Side-Chain Substitutions in a Minibinder Against Ribonuclease VapC

The target is ribonuclease VapC from Hyphomicrobiales.

Target sequence: MSGYLLDTSFLSAFAPDRHRLPSHVLTWVDEQRERGSWHTSSIVVLELEKGIAKLKRSGASAKAARIGEWFERLLTEFDQRILAVDVTIAREAGKLEDAAIAKGFNPGLADVVIASTARVNGMSVLTANVRHFAILDVPYLNPFAEGGSA

Starting binder sequence: MKKKLTLAEFLVELAKFNNIFSDYYEEAEKIKKELKGTPEYKEKIEKVLKKMSKDLKKFPIFEKLFLAIRESFIMEFLEQ

Predicted structure:
């Protein structure tokens, strides 16, 4: 069944980092909660771990602790929602990256792997960085974007 | 009593929790900007901390996160 694969930009927006989430995003997520499955990628875990390590190294220890607690809660309770990068996904990622390069783009490896994970699993990527995925052949959506005229 | 939430349900509850934290953090930052160094600063920050704690305790599923937020708030606004 299709569903959503959360990239780092979307998932991290829910971290306790003092930024308010818009009410329309909360409403949208609540409306989608019974439609399809919600997953993220082990690459997103890698990026979040790097971000927390950077906070600690920069001396932002109190922020690192509260974001770390948020992160540990996700890992503990939703481990079965975190998709690993297996051989099938890795092969798809290699093909997807080459196709983008052939069109003159320079995608980031993490975005390529996230996109290939979504493609292999028949999912749409939830992201705040639509330009990162617009150059990859994958369905994507930005719930943070306000509803606009077409 | 523990409730098992889906990932989407968890994110909604967390956003409500985090928005409360964000609002009180903003209030505390205004107090710091206007009153730090004055005799009334500490009392006003402690009042914000008390109100924030009361509201965040309404989310028992986030007890550990509440404790981390409380500690970070104390370190940032009440420790010199």
């Amino acid at each position: 069944m299709s569903g959503y694969l959360l990239d780092t930009s979307f998932l991290s927006a829910f971290a306790p980092d003092r930024h308010r989430l818009p009410s329309h995003v909360l409403t949208w997520v609540d409306e989608q909660r019974e439609r399809g499955s919600w997953h993220t990628s082990s690459i997103v875990v890698l990026e979040l771990e790097k971000g927390i390590a950077k906070l600690k190294r920069s001396g932002a220890s109190a922020k690192a602790a509260r974001i770390g607690e948020w992160f540990e809660r996700l890992l503990t309770e939703f481990d079965q929602r975190i998709l690993a990068v297996d051989v099938t996904i890795a092969r798809e990622a290699g093909k997807l990256e080459d196709a983008a390069i052939a069109k003159g783009f320079n995608p980031g490896l993490a975005d390529v792997v996230i996109a290939s994970t979504a493609r292999v699993n028949g999912m749409s990527v939830l992201t705040a960085n639509v330009r990162h995925f617009a150059i990859l052949d994958v369905p994507y959506l930005n719930p943070f974007a306000e509803g606009g005229s077409a | 009593m523990k409730k098992k939430l889906t990932l989407a349900e968890f994110l909604v509850e967390l956003a409500k929790f985090n928005n409360i934290f964000s609002d009180y953090y903003e209030e505390a930052e205004k107090i710091k900007k206007e009153l730090k160094g004055t005799p009334e600063y500490k009392e006003k920050i402690e009042k914000v901390l008390k109100k924030m704690s009361k509201d965040l305790k309404k989310f028992p599923i986030f007890e550990k996160l509440f404790l981390a937020i409380r500690e970070s708030f104390i370190m940032e606004f009440l420790e010199q």

Every structure and every outcome below was computed by a model that scores predicted interfaces; none was measured.

1. The first design carried two substitutions in the binder, E9M in helix 1 and A68F in helix 3, and was compared with the starting binder, the first reference. It was a poorer predicted binder, so the reference stayed as it was. In the reference, the binder's Glu9 lay against the target's Arg33, and Met9 still touched that arginine but without a negative charge to offer it. Ala68 had made only marginal contact with the target, whereas Phe68 rested on Ala65, Arg66 and Glu69. The added contact at 68 did not bring a better rank. Loss of the charge opposite Arg33 may have been part of the cost, though the two changes were not separated.

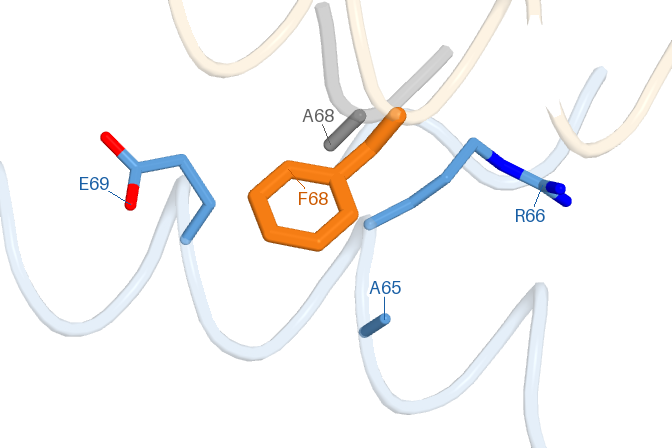
Close-up of A68F, with the old side chain in gray, the new one in orange and the target's Ala65, Arg66 and Glu69 in blue. Only one of the repeated predictions is pictured each time, with dashes for its possible hydrogen bonds; the text counts only contacts that most of the models share.

2. The next design combined L11E and L14F, both in helix 1 of the binder. It ranked far lower than the reference and was set aside. In the reference, Leu11 sat against the target's Phe14 and Trp38, and Leu14 against Phe14 and Trp70. The model found no dependable placement for the changed binder, so its new contacts cannot be read. A likely contributor is the negative charge that Glu11 would bring to a spot lined by two aromatic side chains. The effect of Phe14 in the binder remains unknown.

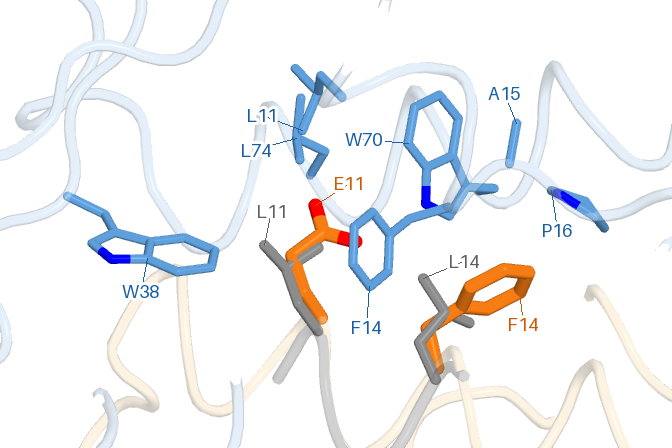
Close-up of L11E and L14F with the target's Leu11, Phe14, Ala15, Pro16, Trp38, Trp70 and Leu74.

3. Here the substitutions were N19H in helix 1 and L67H in helix 3. The design was a better predicted binder and became the new reference. Asn19 of the binder had packed against the target's Arg20 and hydrogen-bonded to the backbone of Leu21. His19 kept both interactions and also packed against Leu21, so its larger ring may have helped by covering more of the target. Residue 67 had no steady contact before or after, so the interface does not show what L67H contributed.

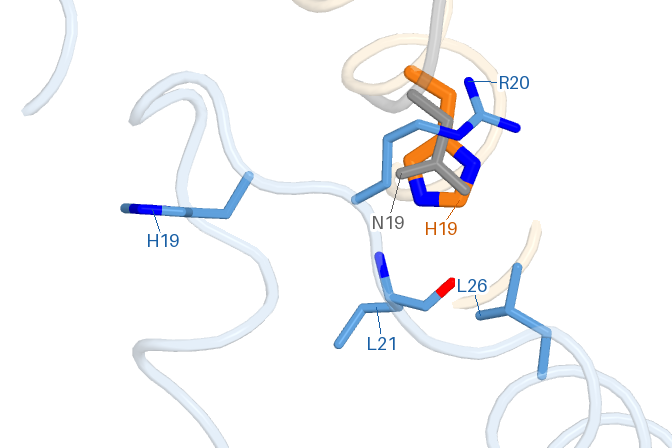
Close-up of N19H with the target's His19, Arg20, Leu21 and Leu26.

4. This design added A8P and L11F, both in helix 1, to the reference carrying His19 and His67. It too ranked higher than its reference, and both changes were carried forward. Pro8 kept the contacts of Ala8 with the target's Arg33 and Trp38 and added Gln32. At position 11, leucine had touched Phe14 and Trp38; phenylalanine reached those two plus Leu6, Leu11, Leu74 and Phe78. The broader nonpolar contact of Phe11 is a plausible source of the predicted gain, but Pro8 arrived with it and may share in it.

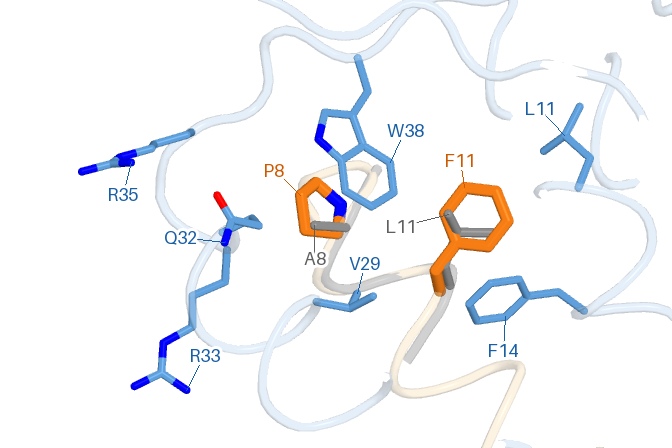
Close-up of L11F and A8P with the target's Leu11, Phe14, Val29, Gln32, Arg33, Arg35 and Trp38.

5. Three helix 1 substitutions came together: F11L, H19N and F21Y, the first two restoring residues of the starting binder. The result was a poorer predicted binder, and the reference was kept. Leu11 held on to the target's Phe14 and Trp38 but gave up Leu6, Leu11, Leu74 and Phe78. Asn19 retained its hydrogen bond to the backbone of Leu21 but lost the one His19 had made to Arg20. Tyr21 still lay on Pro16 and Arg66, exchanging Asp17 for Arg18. The smaller nonpolar surface at position 11 probably counted against the design, although three changes were in play.

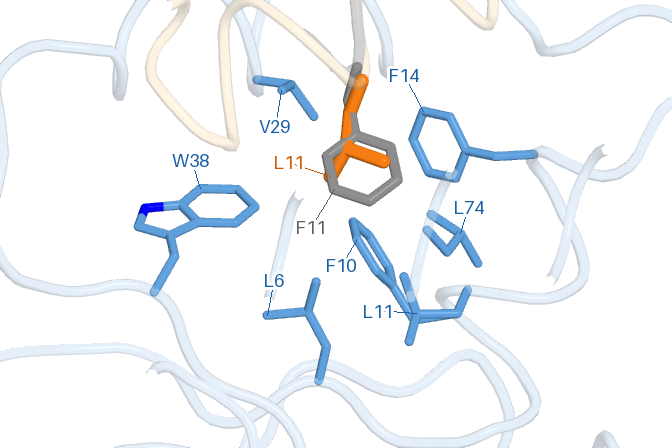
Close-up of F11L with the target's Leu6, Phe10, Leu11, Phe14, Val29, Trp38 and Leu74.

6. The pair in this design was E9D in helix 1 and F62Y in the loop before helix 3. It ranked lower than the reference, which again stood. Glu9 had packed against the target's Arg33; the shorter Asp9 lost that contact and lay near Asp30, a residue of like charge. Phe62 had made a marginal contact with Arg73, and Tyr62 made none that was steady. Elsewhere, the binder's Thr6 lost its hydrogen bond to the backbone of Arg33. Repulsion between Asp9 and Asp30 may explain some of the decline.

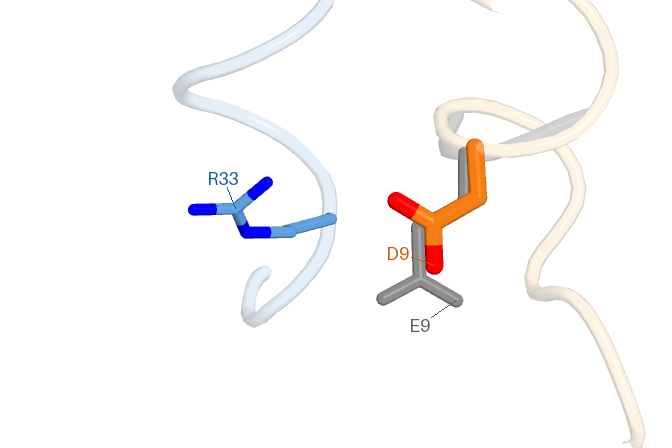
Close-up of E9D with the target's Arg33.

7. Three positions changed in this design: Y25W in helix 1, and K64R and S72Y in helix 3. It was about as good a predicted binder as the reference, and was not carried forward. Trp25 packed against the target's Arg18 just as Tyr25 had. Arg64 kept the contact with Glu69 and formed a salt bridge to it. Tyr72 stayed against Arg66 but lost both the hydrogen bond Ser72 had made there and the contact with Ala62. The gain at 64 and the loss at 72 may have offset each other.

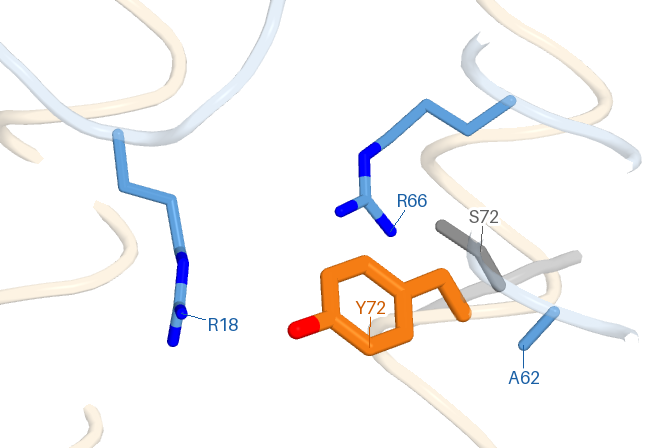
Close-up of S72Y with the target's Arg18, Ala62 and Arg66.

8. H19E in helix 1 was paired with M75H in helix 3. The prediction barely moved, and the reference remained in place. Glu19 touched the target's Arg20 only marginally and lost the hydrogen bonds and Leu21 contact that His19 had made. His75 kept Met75's contact with Ala62. Meanwhile the binder's Glu26, previously without a steady contact, formed a salt bridge with Arg20, which may have compensated for what was lost at position 19.

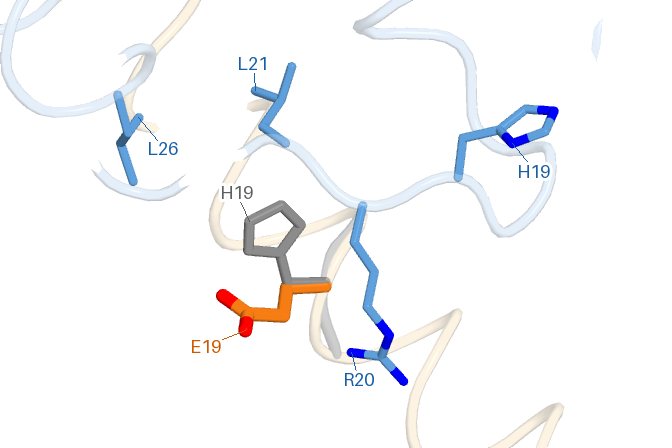
Close-up of H19E with the target's His19, Arg20, Leu21 and Leu26.

9. Two helix 3 substitutions, L65K and M75W, made up this design. It was a far poorer predicted binder, so nothing was carried forward. Leu65 had packed against the target's Glu69 and Trp70; Lys65 had only weak contact with Pro16 and Glu69. Trp75, despite its size, touched Ala62 less well than Met75 had. Replacing a nonpolar side chain beside Trp70 with a charged one is a reasonable suspect, but the share due to Trp75 is unknown.

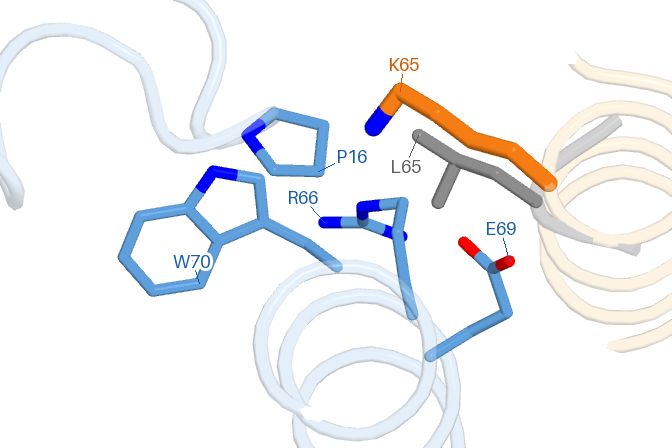
Close-up of L65K with the target's Pro16, Arg66, Glu69 and Trp70.

10. This design brought together N18Y and E26N in helix 1 and F66K in helix 3. It ranked higher than the reference and replaced it. Asn18 had packed against the target's Pro16 and hydrogen-bonded to the backbone of Phe14. Tyr18 gave up that hydrogen bond but lay against Ala15, Pro16 and Trp70. Asn26 gained a hydrogen bond to the backbone of Arg18, while residue 66 had no steady contact in either version. The larger aromatic surface at 18 may have more than repaid the lost hydrogen bond, though Asn26 could also have helped.

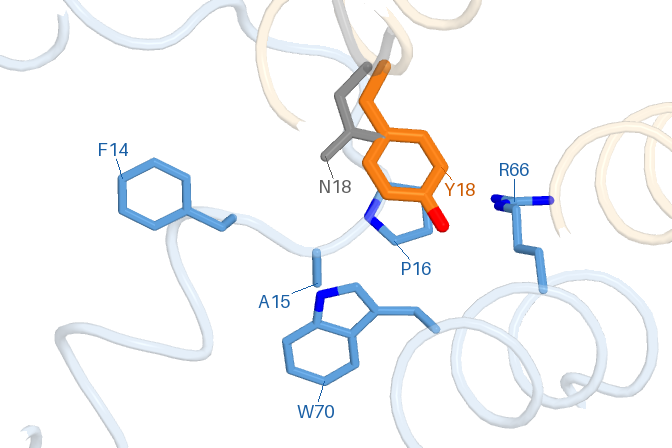
Close-up of N18Y with the target's Phe14, Ala15, Pro16, Arg66 and Trp70.

11. Against the reference with Tyr18, Asn26 and Lys66, the next design carried Y18F in helix 1, F62D in the loop and E76I in helix 3. It ranked far lower and was dropped. Phe18 kept every contact of Tyr18 and added the target's Phe14, so the contacts at 18 do not explain the fall. Asp62 still touched Arg73 but sat near the like-charged Glu69. Ile76 packed against Ala62 but could not replace the salt bridge between Glu76 and Arg66, a loss that may have mattered.

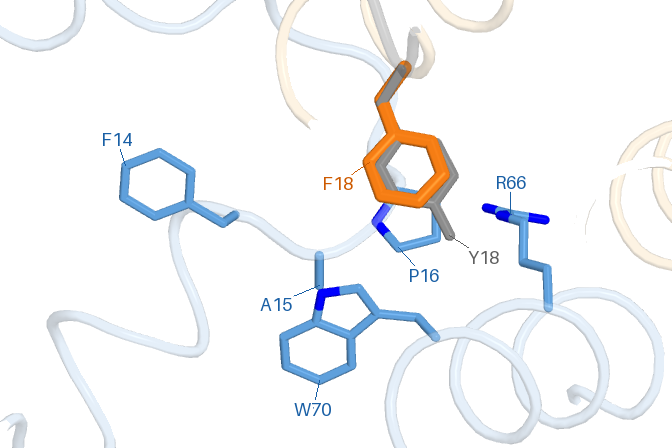
Close-up of Y18F with the target's Phe14, Ala15, Pro16, Arg66 and Trp70.

12. P8D and F21R, both in helix 1, were introduced together. The design was a much poorer predicted binder, and the reference held. Pro8 had packed against the target's Gln32, Arg33 and Trp38, and Phe21 against Pro16, Asp17 and Arg66. No trustworthy arrangement emerged for the new side chains, so what they touched is unknown. Arg21 would place a positive charge where Phe21 had met the positive Arg66, which may have been unfavorable; the role of Asp8 is unresolved.

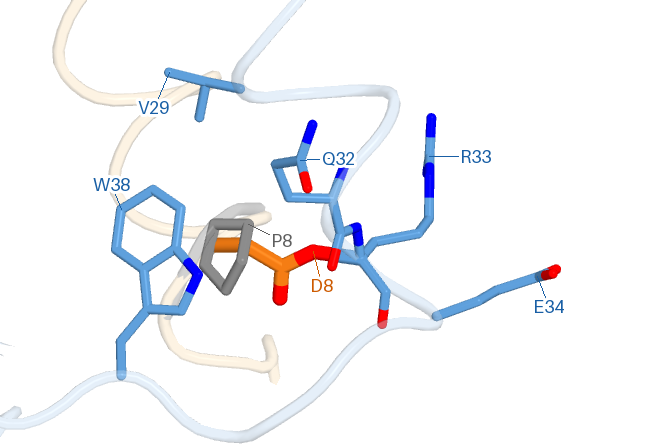
Close-up of P8D with the target's Val29, Gln32, Arg33, Glu34 and Trp38.

13. Helix 1 took three substitutions in this design: F10A, L14H and Y18V. As a predicted binder it was poorer than the reference, which stayed. Phe10 had packed against the target's Arg73, Leu74 and Glu77, but Ala10 had only a faint contact with Glu77. His14 gained ground locally, packing against Phe14 and Glu77 and hydrogen-bonding to Glu77. Val18 kept Pro16 and lost Ala15 and Trp70. The shrinking of two aromatic side chains probably outweighed the gain at 14.

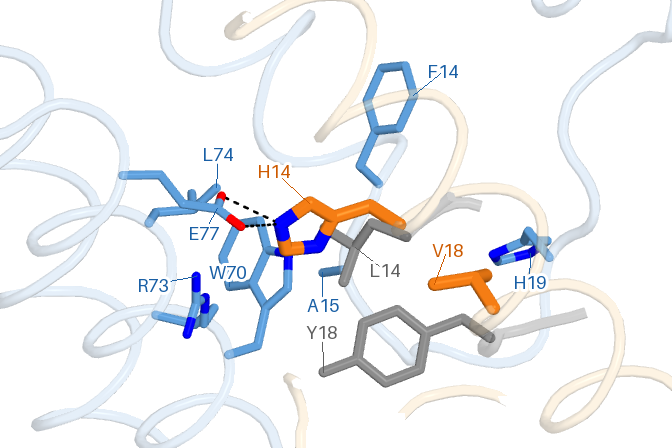
Close-up of Y18V and L14H with the target's Phe14, Ala15, His19, Trp70, Arg73, Leu74 and Glu77.

14. The substitutions were L7R, at the start of helix 1, and H19L, farther along it. This design fell far below the reference in predicted rank and was not kept. Leu7 had packed against the target's Trp38, Glu77 and Phe78, while His19 had combined packing with hydrogen bonds to Arg20 and the backbone of Leu21. The changed interface could not be placed reliably. Leu19 has no side-chain group for those hydrogen bonds, which may be one reason; Arg7 may be another.

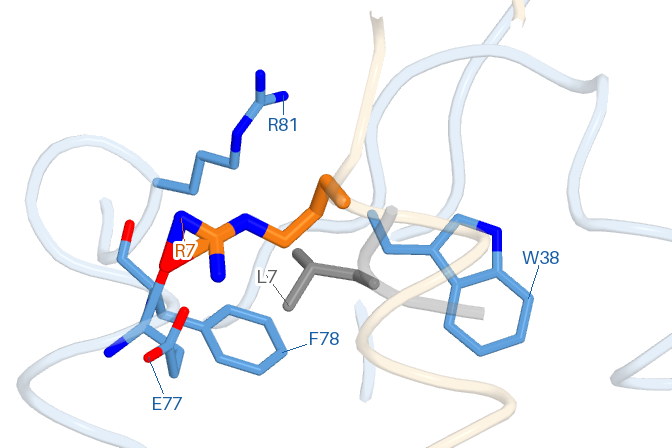
Close-up of L7R with the target's Trp38, Glu77, Phe78 and Arg81.

15. Y18E and S22H, both in helix 1, formed the next pair. The design ranked lower, leaving the reference unchanged. Glu18 still touched the target's Ala15 and Pro16 but lost Trp70. His22 packed more widely than Ser22, reaching His19 and Arg20 as well as Arg18, and its hydrogen bond moved from the backbone of Asp17 to that of Arg18. Losing the aromatic ring beside Trp70 may have cost more than the wider contact at 22 returned.

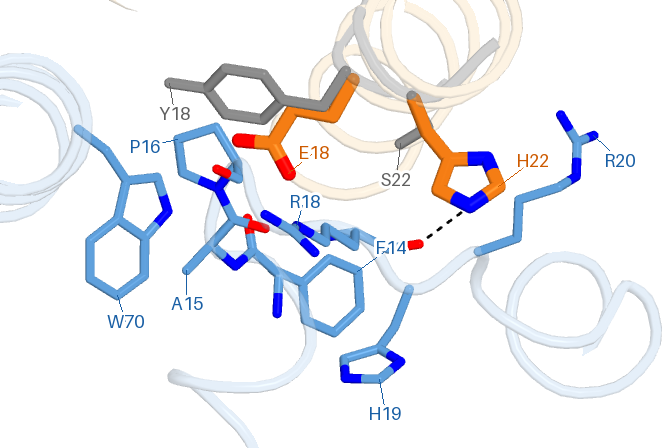
Close-up of Y18E and S22H with the target's Phe14, Ala15, Pro16, Arg18, His19, Arg20 and Trp70.

16. The last design joined F11A in helix 1 with E76Y in helix 3. It was a far poorer predicted binder, and the reference was retained. Ala11 kept contact with the target's Phe14 and Trp38 but lost Leu6, Leu11, Leu74 and Phe78. Tyr76 had no steady contact, so the salt bridge from Glu76 to Arg66 was gone. The lost nonpolar surface at 11 and the lost charge pair at 76 both fit the result, and this design cannot apportion the blame.

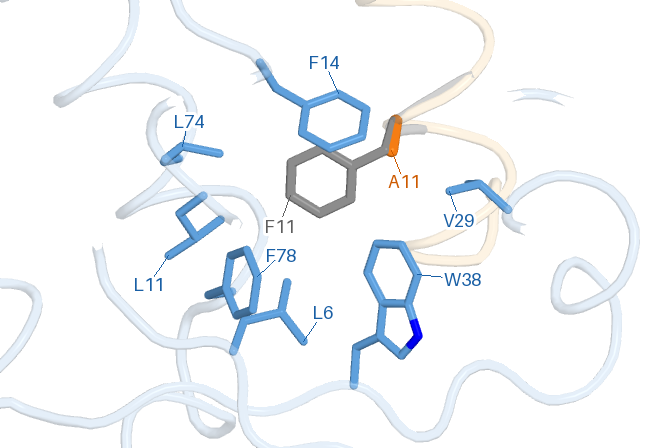
Close-up of F11A with the target's Leu6, Leu11, Phe14, Val29, Trp38, Leu74 and Phe78.

The overall best was therefore the design from paragraph 10, a far better predicted binder than the starting one. It differs from the start by A8P, L11F, N18Y, N19H, E26N, F66K and L67H.

Final binder sequence: MKKKLTLPEFFVELAKFYHIFSDYYNEAEKIKKELKGTPEYKEKIEKVLKKMSKDLKKFPIFEKLKHAIRESFIMEFLEQ

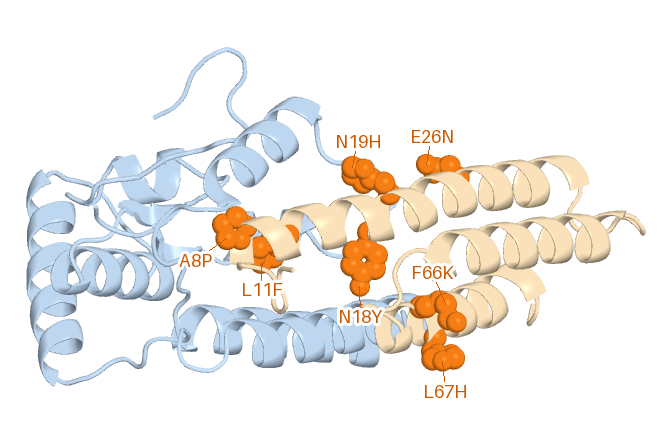
The whole final complex, with the target in pale blue, the binder in pale orange and the side chains that differ from the start as orange spheres.

What the predictions favor is a helix 1 that presents a broad nonpolar face to this target. Position 11 has the most consistent support: phenylalanine appeared in a better design, while leucine, alanine and glutamate all appeared in poorer ones. Leu7 and Phe10 extend this face toward the target's Phe78 and Leu74, and Leu65 in helix 3 adds nonpolar contact near Trp70. At position 18, tyrosine is favored beside Pro16 and Trp70; valine and glutamate came with lower ranks, and phenylalanine was never tested without other changes.

Polar and charged groups seem to suit the rim. Glu9 faces Arg33, and both methionine and aspartate there accompanied poorer predictions. Glu76 pairs with Arg66, and both designs that lost this pair ranked far lower. His19 is a good choice near Arg20 and Leu21, though not a strict requirement, since a design with Glu19 ranked about the same. Positions 25, 64 and 72 appear tolerant, at least when changed together.

The predictions advise against charge at positions 7, 11 and 65, against shrinking Phe10 or Phe11, and against positive charge at 21. They also caution that extra contact alone is no guarantee, as A68F showed. Most of these lessons come from combined substitutions, so they are best held as working expectations until each change is tested alone.